Designing a minibinder for a nitroreductase family protein

The target is a nitroreductase family protein from Eubacteriales.

Target sequence: MELLDLMRKRQSCRDFSDRPVRKEELFQCVEAARIAPSGQNHQPWKFVIVHRKDLCRQVAKIAQQYGEFNRFCEPCPAFVVVQKRYLPGDRDIELDLGLCVMQLCLEAEALGLSTCMIGSFGAEQLSDLLELSPQEPPRLLVAVGYAADETHREKTRLPYEEVVTYLGEES

Starting binder sequence: QKKVDVKNDDELKKFIEKFIKENGINLTEKELKDLMESVKKIFPSGADYDELIKLLRKILEYVN

Here is the predicted structure of the unmutated complex.
């Protein structure tokens, strides 16, 4: 499968089976995240792989802080928690975190897994559960598992010409 | 600001459907049901337009 086809196939999965995921697959997904580029190679990320079933159930509850929309987390066999790694100085790290998480999600898709990035969750409760430093709070929660079925939503995007300008023609 | 009667399923569903259409968001029937349940849980006595828009923006991150 060409890379662009993989990118078209990937979508935010909100219907997971409870089929187990192998830890080697999770390690591979996080390796893809870990090797992402970052500003000045600062690598402003840390990862916690949550794979133990009892912890996954607690993470799923924390993910539902804003109610039932995140109920899909309940059967999820794994999560990756992406933390802000402490760095001295004032840095805008949001771009860097986006780079590593998109690499994680694409590697997962290449392995036949599905993912969903969750940006609004019980961050304090998750820090307490996982004993994270207050200086390195969780920023993104990624559900990782097998999709319950092959249902695909349309991925609506703005028309190409609304967001792309080409400056290559000679006049 | 107008209020939405969140206990009125038809009124709430129409509000959410307008929001997701305007923002190019596609939800399955199950996802829409779960979203409506979330809104009802968070605003059991109802909400105005601004409160609902803020909540939907917070819940519907990274949806596609």

Every structure and effect here is computed rather than measured, with outcomes reflecting how a model judges the interface.

What happens when L35Q and K58A enter the starting design, our first parent? L35, in the binder's second helix, rests on target F69. K58, in the third helix, lies against target Y66 and S120, and its backbone hydrogen bonds to S120. The mutant is far less likely to bind, by the model, and has no reliable bound position. A polar glutamine may suit the F69 ring poorly, but the shortened side chain at 58 could also matter.

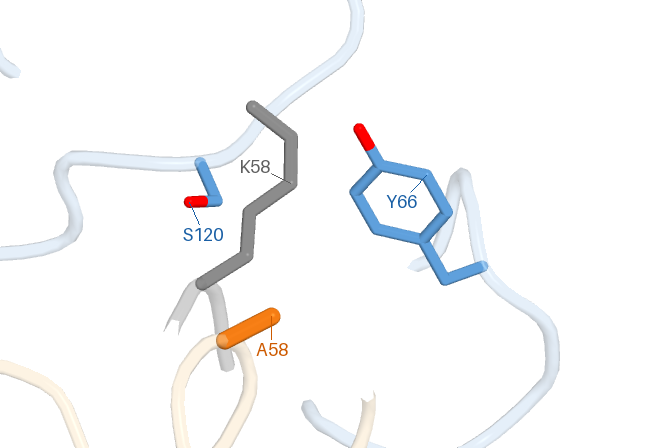
K58A is shown with target Y66 and S120, with the old side chain gray, the new one orange and target residues blue. Dashes in these pictures mark polar contacts in a single prediction; only those that persist from model to model count as bonds in the text.

Does I42M change anything? I42 sits in the binder's second helix against target Y66. Predicted binding is about the same, so the parent stays. Methionine also lies against Y66, although binder K41 loses its salt bridge to target E68. Either hydrophobic side chain seems able to cover the ring.

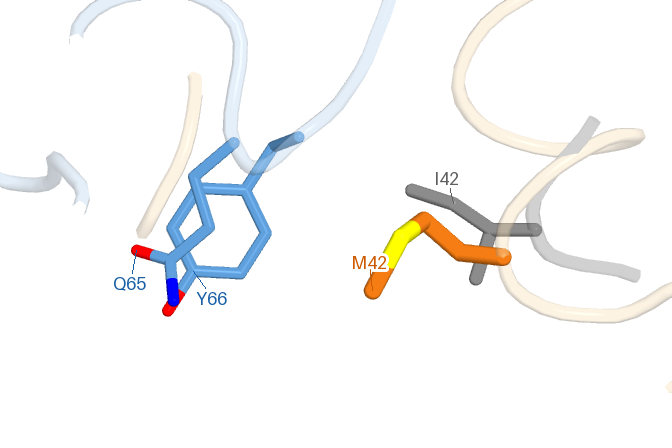
I42M is shown with target Q65 and Y66.

How does the binder fare with I42V and K58V? Both original residues touch target Y66, and K58 also meets target S120. This mutant is a poorer predicted binder and is set aside. V42 hardly reaches Y66, while V58 keeps its Y66 contact and backbone hydrogen bond but no longer nestles against S120. The shorter side chains probably cover this patch less well, though their effects cannot be separated.

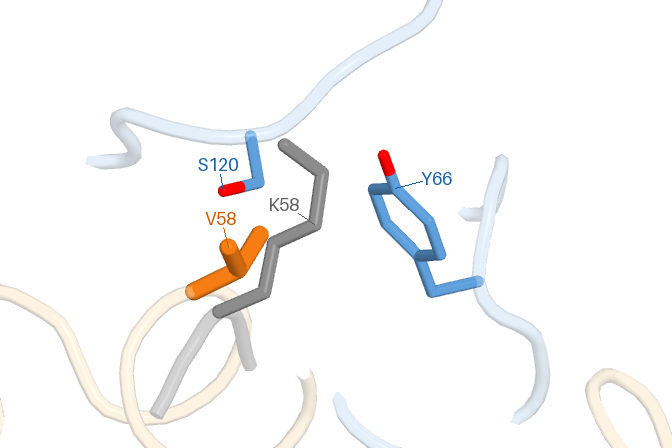
K58V is shown with target Y66 and S120.

What follows from S38I and E61R? S38, in the binder's second helix, sits against target G67 and hydrogen bonds to the backbone of target Y66, E68 and F69. E61, in the binder's C-terminal tail, touches target G119 and hydrogen bonds to target S120. The pair is predicted to impair binding severely, and no trustworthy complex emerges. Isoleucine is bulkier than serine and lacks its hydroxyl, a likely mismatch so close to the target backbone. The charge reversal at 61 may contribute too.

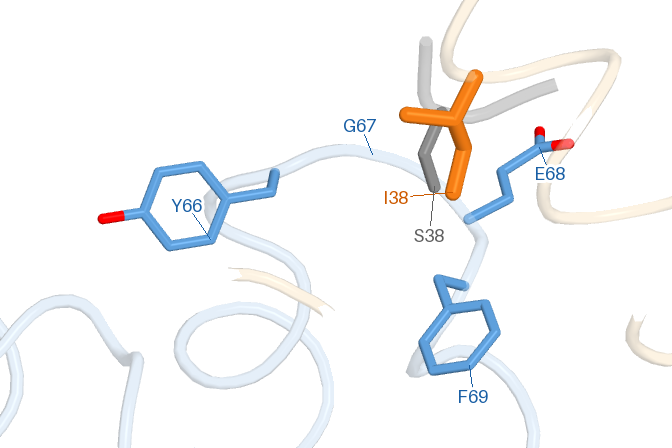
S38I is shown with target Y66, G67, E68 and F69.

What do D34G and V63A do together? D34, in the binder's second helix, touches target E68 and forms a salt bridge with target R71. V63, in the tail, leans on target R14 and hydrogen bonds to it through the backbone. By the model, the mutant is less likely to bind. G34 only grazes target E68 and F69, and A63 keeps just the hydrogen bond. Lost packing is a plausible cause, and glycine may also loosen the helix.

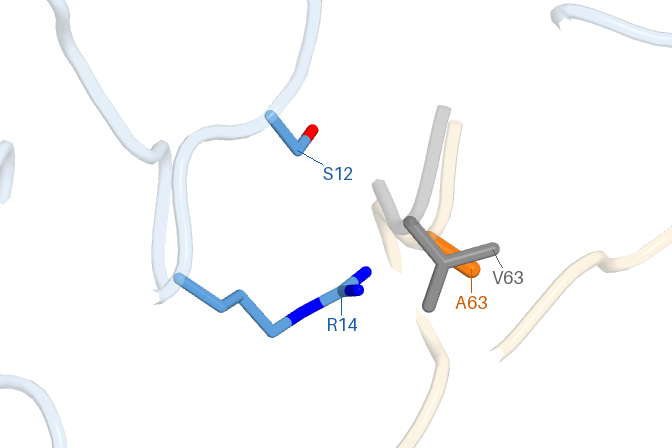
V63A is shown with target S12 and R14.

What about S38E, K58P and Y62S? Binder S38 hydrogen bonds to the target loop from Y66 to F69, and K58 meets target Y66 and S120. In the tail, Y62 lies on target M117 and L140 while its backbone bonds to target S12 and R14. The result is a far poorer predicted binder that cannot be placed with confidence. Any of the replacements might be responsible: glutamate could crowd the loop, proline could disrupt the third helix, and serine gives up an aromatic ring.

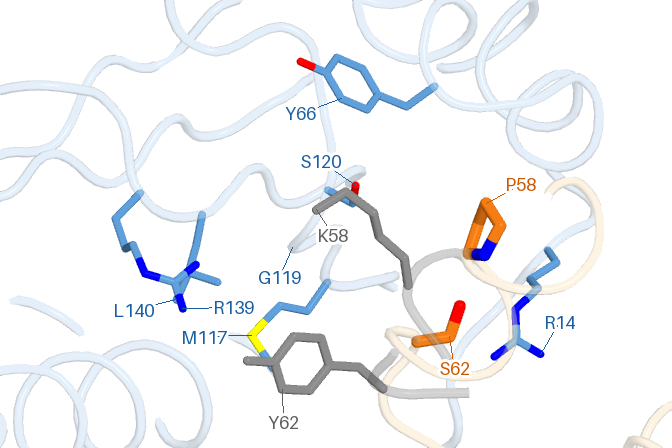
Y62S and K58P are shown with target residues including Y66, M117, S120 and L140.

How do D34Y, E37K and K58T compare with the parent? Binder D34 and E37, both in the second helix, touch target E68 and form salt bridges with target R71, leaving E37 near the like charge of E68. Binder K58 contacts target Y66 and S120. Predicted binding is essentially unchanged, and the parent stays. Y34 rests on E68 and R71, and T58 retains the Y66 contact and the backbone bond to S120. K37 forms a salt bridge with E68 while binder K41 loses its own, so gains and losses may cancel.

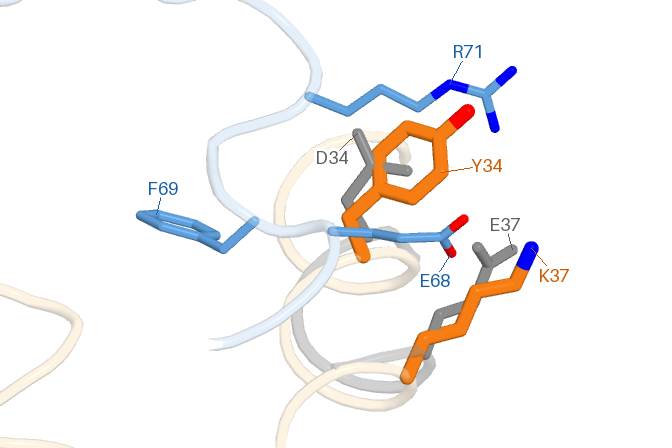
D34Y and E37K are shown with target E68, F69 and R71.

What does S38A do alone? The binder's serine touches target G67 and hydrogen bonds to the surrounding target backbone. The replacement is predicted to impair binding. Alanine still fits against G67, but those hydrogen bonds vanish, and binder E37 loses its contacts with target E68 and R71. Since alanine adds no bulk, the hydroxyl itself seems to matter, which also fits the isoleucine and glutamate mutants.

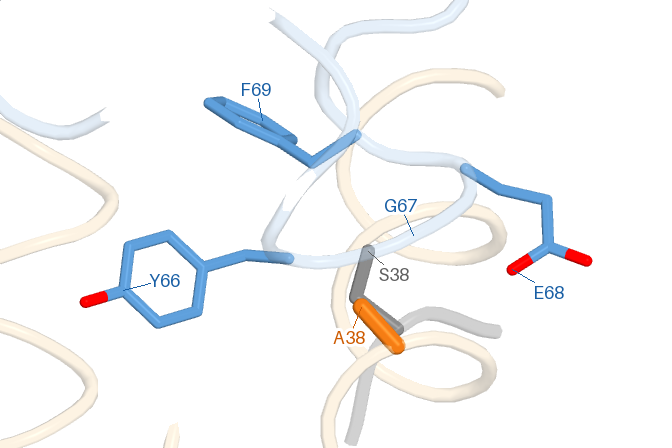
S38A is shown with target Y66, G67, E68 and F69.

What if N26S and E31R accompany S38A? Binder N26, in the loop before the second helix, hydrogen bonds to target T156 and the backbone of target E154. E31, in that helix, touches target R14 and forms a salt bridge with target R153, while S38 holds the loop around target G67. The model finds this mutant much less likely to bind and offers no dependable arrangement. The drop exceeds that of S38A alone, perhaps because R31 would face target arginines, or because S26 cannot reach the asparagine's partners.

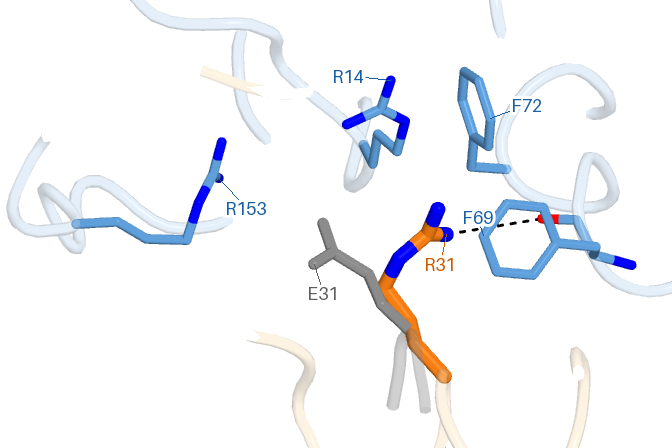
E31R is shown with target R14, F69, F72 and R153.

What comes of D34A with N64D? Binder D34 contacts target E68 and R71, while N64, the binder's last residue, only brushes target R10, S12, T156 and R157. This mutant is a better predicted binder and becomes the parent. A34 settles against target F69. D64 forms a salt bridge with R157, touches target K155 and hydrogen bonds through its backbone to R10. An acid probably suits this basic patch, and alanine, unlike glycine, favors a helix, but neither replacement can take sole credit.

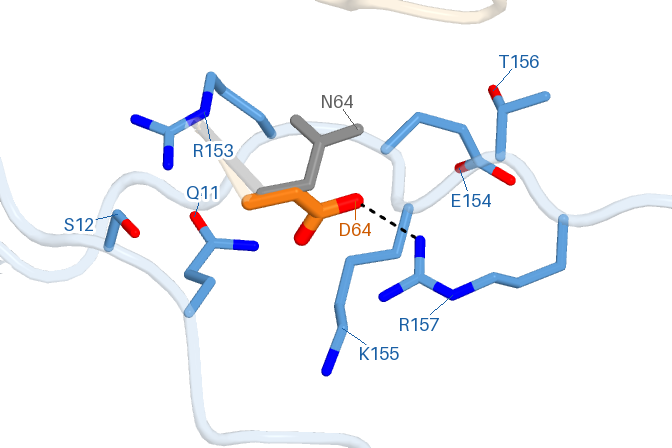
N64D is shown with target residues including Q11, S12, K155 and R157.

How does the new parent respond to L60Y? L60, at the end of the binder's third helix, sits against target F69. The replacement is predicted to impair binding greatly, leaving the binder's position uncertain. The space beside F69 may fit leucine but be too tight for a larger ring with a polar tip.

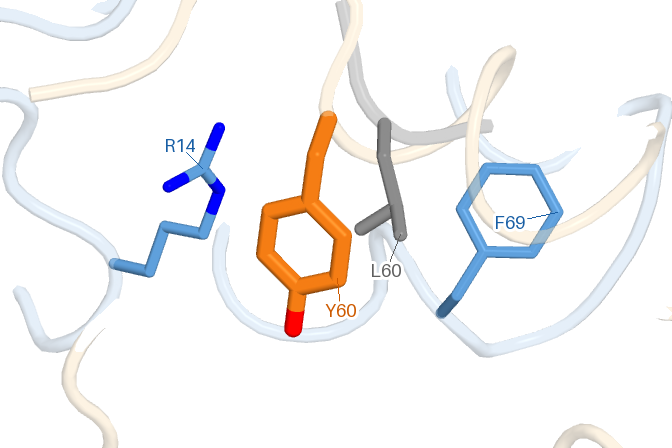
L60Y is shown with target R14 and F69.

What is the effect of K41F? K41, in the binder's second helix, forms a salt bridge with target E68. The mutant is more likely to bind, by the model, and is the new parent. F41 lies against target G67. Glycine has no side chain, so it leaves backbone exposed for a flat ring to cover. That packing apparently outweighs losing the salt bridge, along with the hydrogen bonds from binder E61 to target S120 and from binder V63 to target R153.

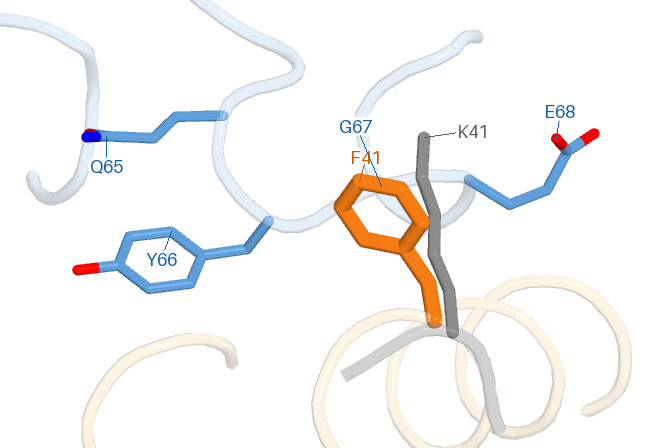
K41F is shown with target Q65, Y66, G67 and E68.

Do E22R and T28Y make a difference? E22, in the binder's first helix, has no lasting contact with the target, while T28, in the following loop, touches target R153. The mutant is about as good a predicted binder as the parent, which is retained. R22 makes no consistent contact either. Y28 lies against target T151 and R153 and hydrogen bonds to the R153 backbone. These gains may be offset as binder E31 and A34 lose their packing with target R153 and F69, respectively.

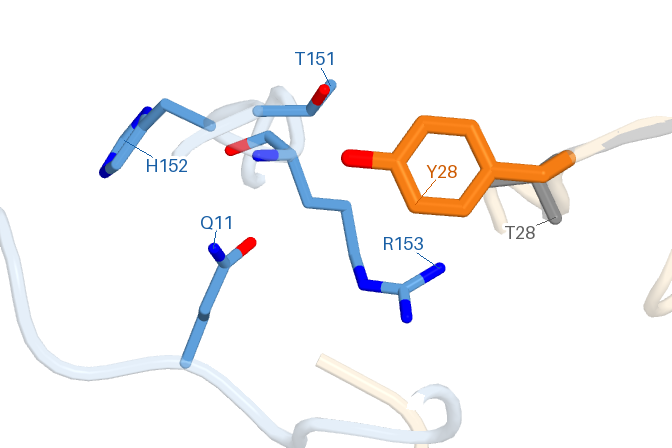
T28Y is shown with target Q11, T151, H152 and R153.

What happens with D64S? In the parent, this terminal aspartate forms a salt bridge with target R157, touches target K155 and uses its backbone to bond to target R10 and S12. By the model, binding becomes less likely, so D64 stays. Serine keeps backbone hydrogen bonds to R10 and S12 but loses the K155 and R157 contacts. This single replacement suggests that the side chain's negative charge is useful here.

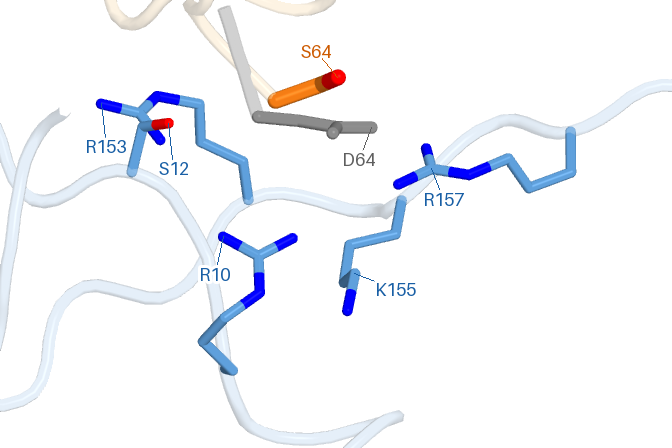
D64S is shown with target R10, S12, R153, K155 and R157.

Where do T28Y, E37A and Y62F lead? Binder T28 touches target R153, E37 touches target E68, and Y62 rests on target M117 and L140 with a backbone bond to target S12. Together the replacements are predicted to improve binding, and all pass into the parent. Y28 adds a hydrogen bond to the R153 backbone, and A37 meets E68 without a negative charge. F62 covers target G119 as well as M117 and L140, and its backbone now bonds to target R14. Nearby, binder E61 gains a salt bridge with target R139, though it also approaches the acidic target E94. Less repulsion at 37 or a more hydrophobic ring at 62 could explain the gain, but no mutant tests any of these replacements alone.

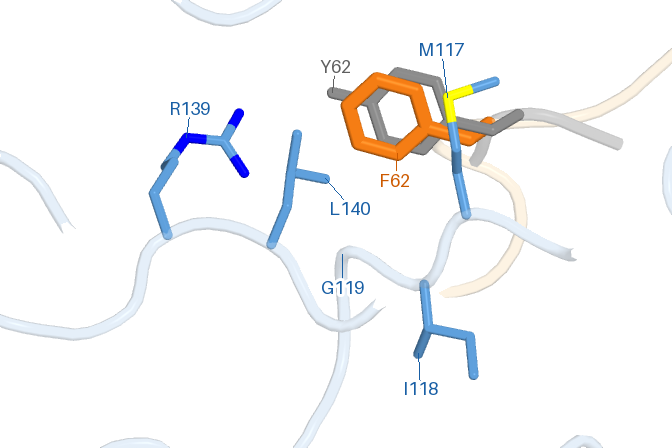
Y62F is shown with target M117, I118, G119, R139 and L140.

What do K7E and P44S bring? Both positions lie in binder loops, and neither makes regular contact with the target. The mutant is a much poorer predicted binder and is dropped. The new residues also stay off the interface, yet binder I42 and K58 lose their packing against target Y66, which binder L55 now touches. Direct contacts do not explain this result. The charge reversal or the loss of a rigid proline may alter how the binder's helices sit.

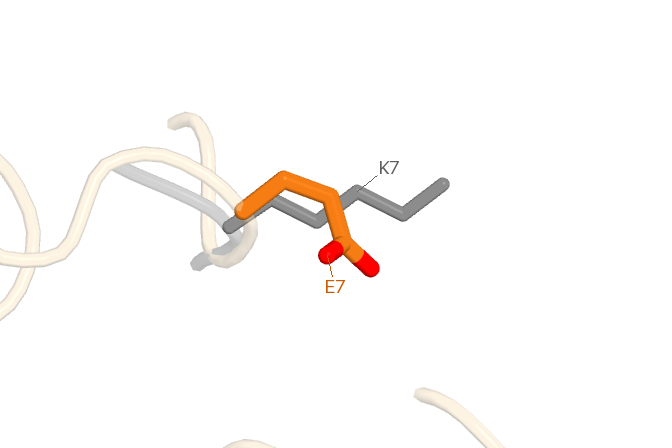
K7E is shown, with no target residue near enough to be drawn.

The best design overall carries T28Y, D34A, E37A, K41F, Y62F and N64D. It is a far better predicted binder than the starting design, and its interface is modelled with confidence.

Final binder sequence: QKKVDVKNDDELKKFIEKFIKENGINLYEKELKALMASVKFIFPSGADYDELIKLLRKILEFVD

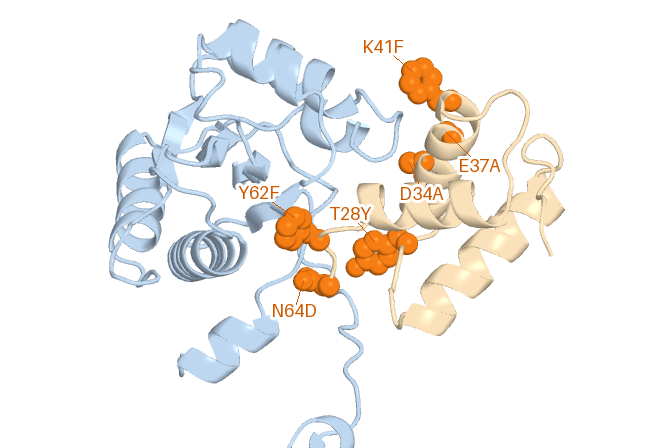
The whole final complex is shown with the target pale blue, the binder pale orange and the side chains that differ from the start as orange spheres.

The predictions favor a binder that closely covers the target loop from Y66 to F69. Serine at binder position 38 hydrogen bonds to that loop's backbone, and phenylalanine at 41 lies over target G67. Binder L35, I59 and L60 supply aliphatic side chains around target F69, and isoleucine or methionine at 42 reaches target Y66. Small, uncharged alanines at 34 and 37 sit well beside the acidic target E68, although both are seen only alongside other replacements.

Elsewhere, the predictions favor an aromatic ring at binder position 62 against target M117 and L140, and acids facing the target's basic residues: binder D64 near target R10, K155 and R157, and probably binder E31 near target R14 and R153. Binder N26 and Y28 add hydrogen bonds along the target stretch from R153 to T156.

The clearest things to avoid, by the model, are removing the hydroxyl at 38, placing tyrosine at 60 and giving up the acid at 64. Mutants with combined replacements also suggest caution with a polar residue at 35, a shorter one at 42, arginine at 31 or 61, glycine or proline within the helices, and changes to binder K7 and P44, even though those two lie off the interface.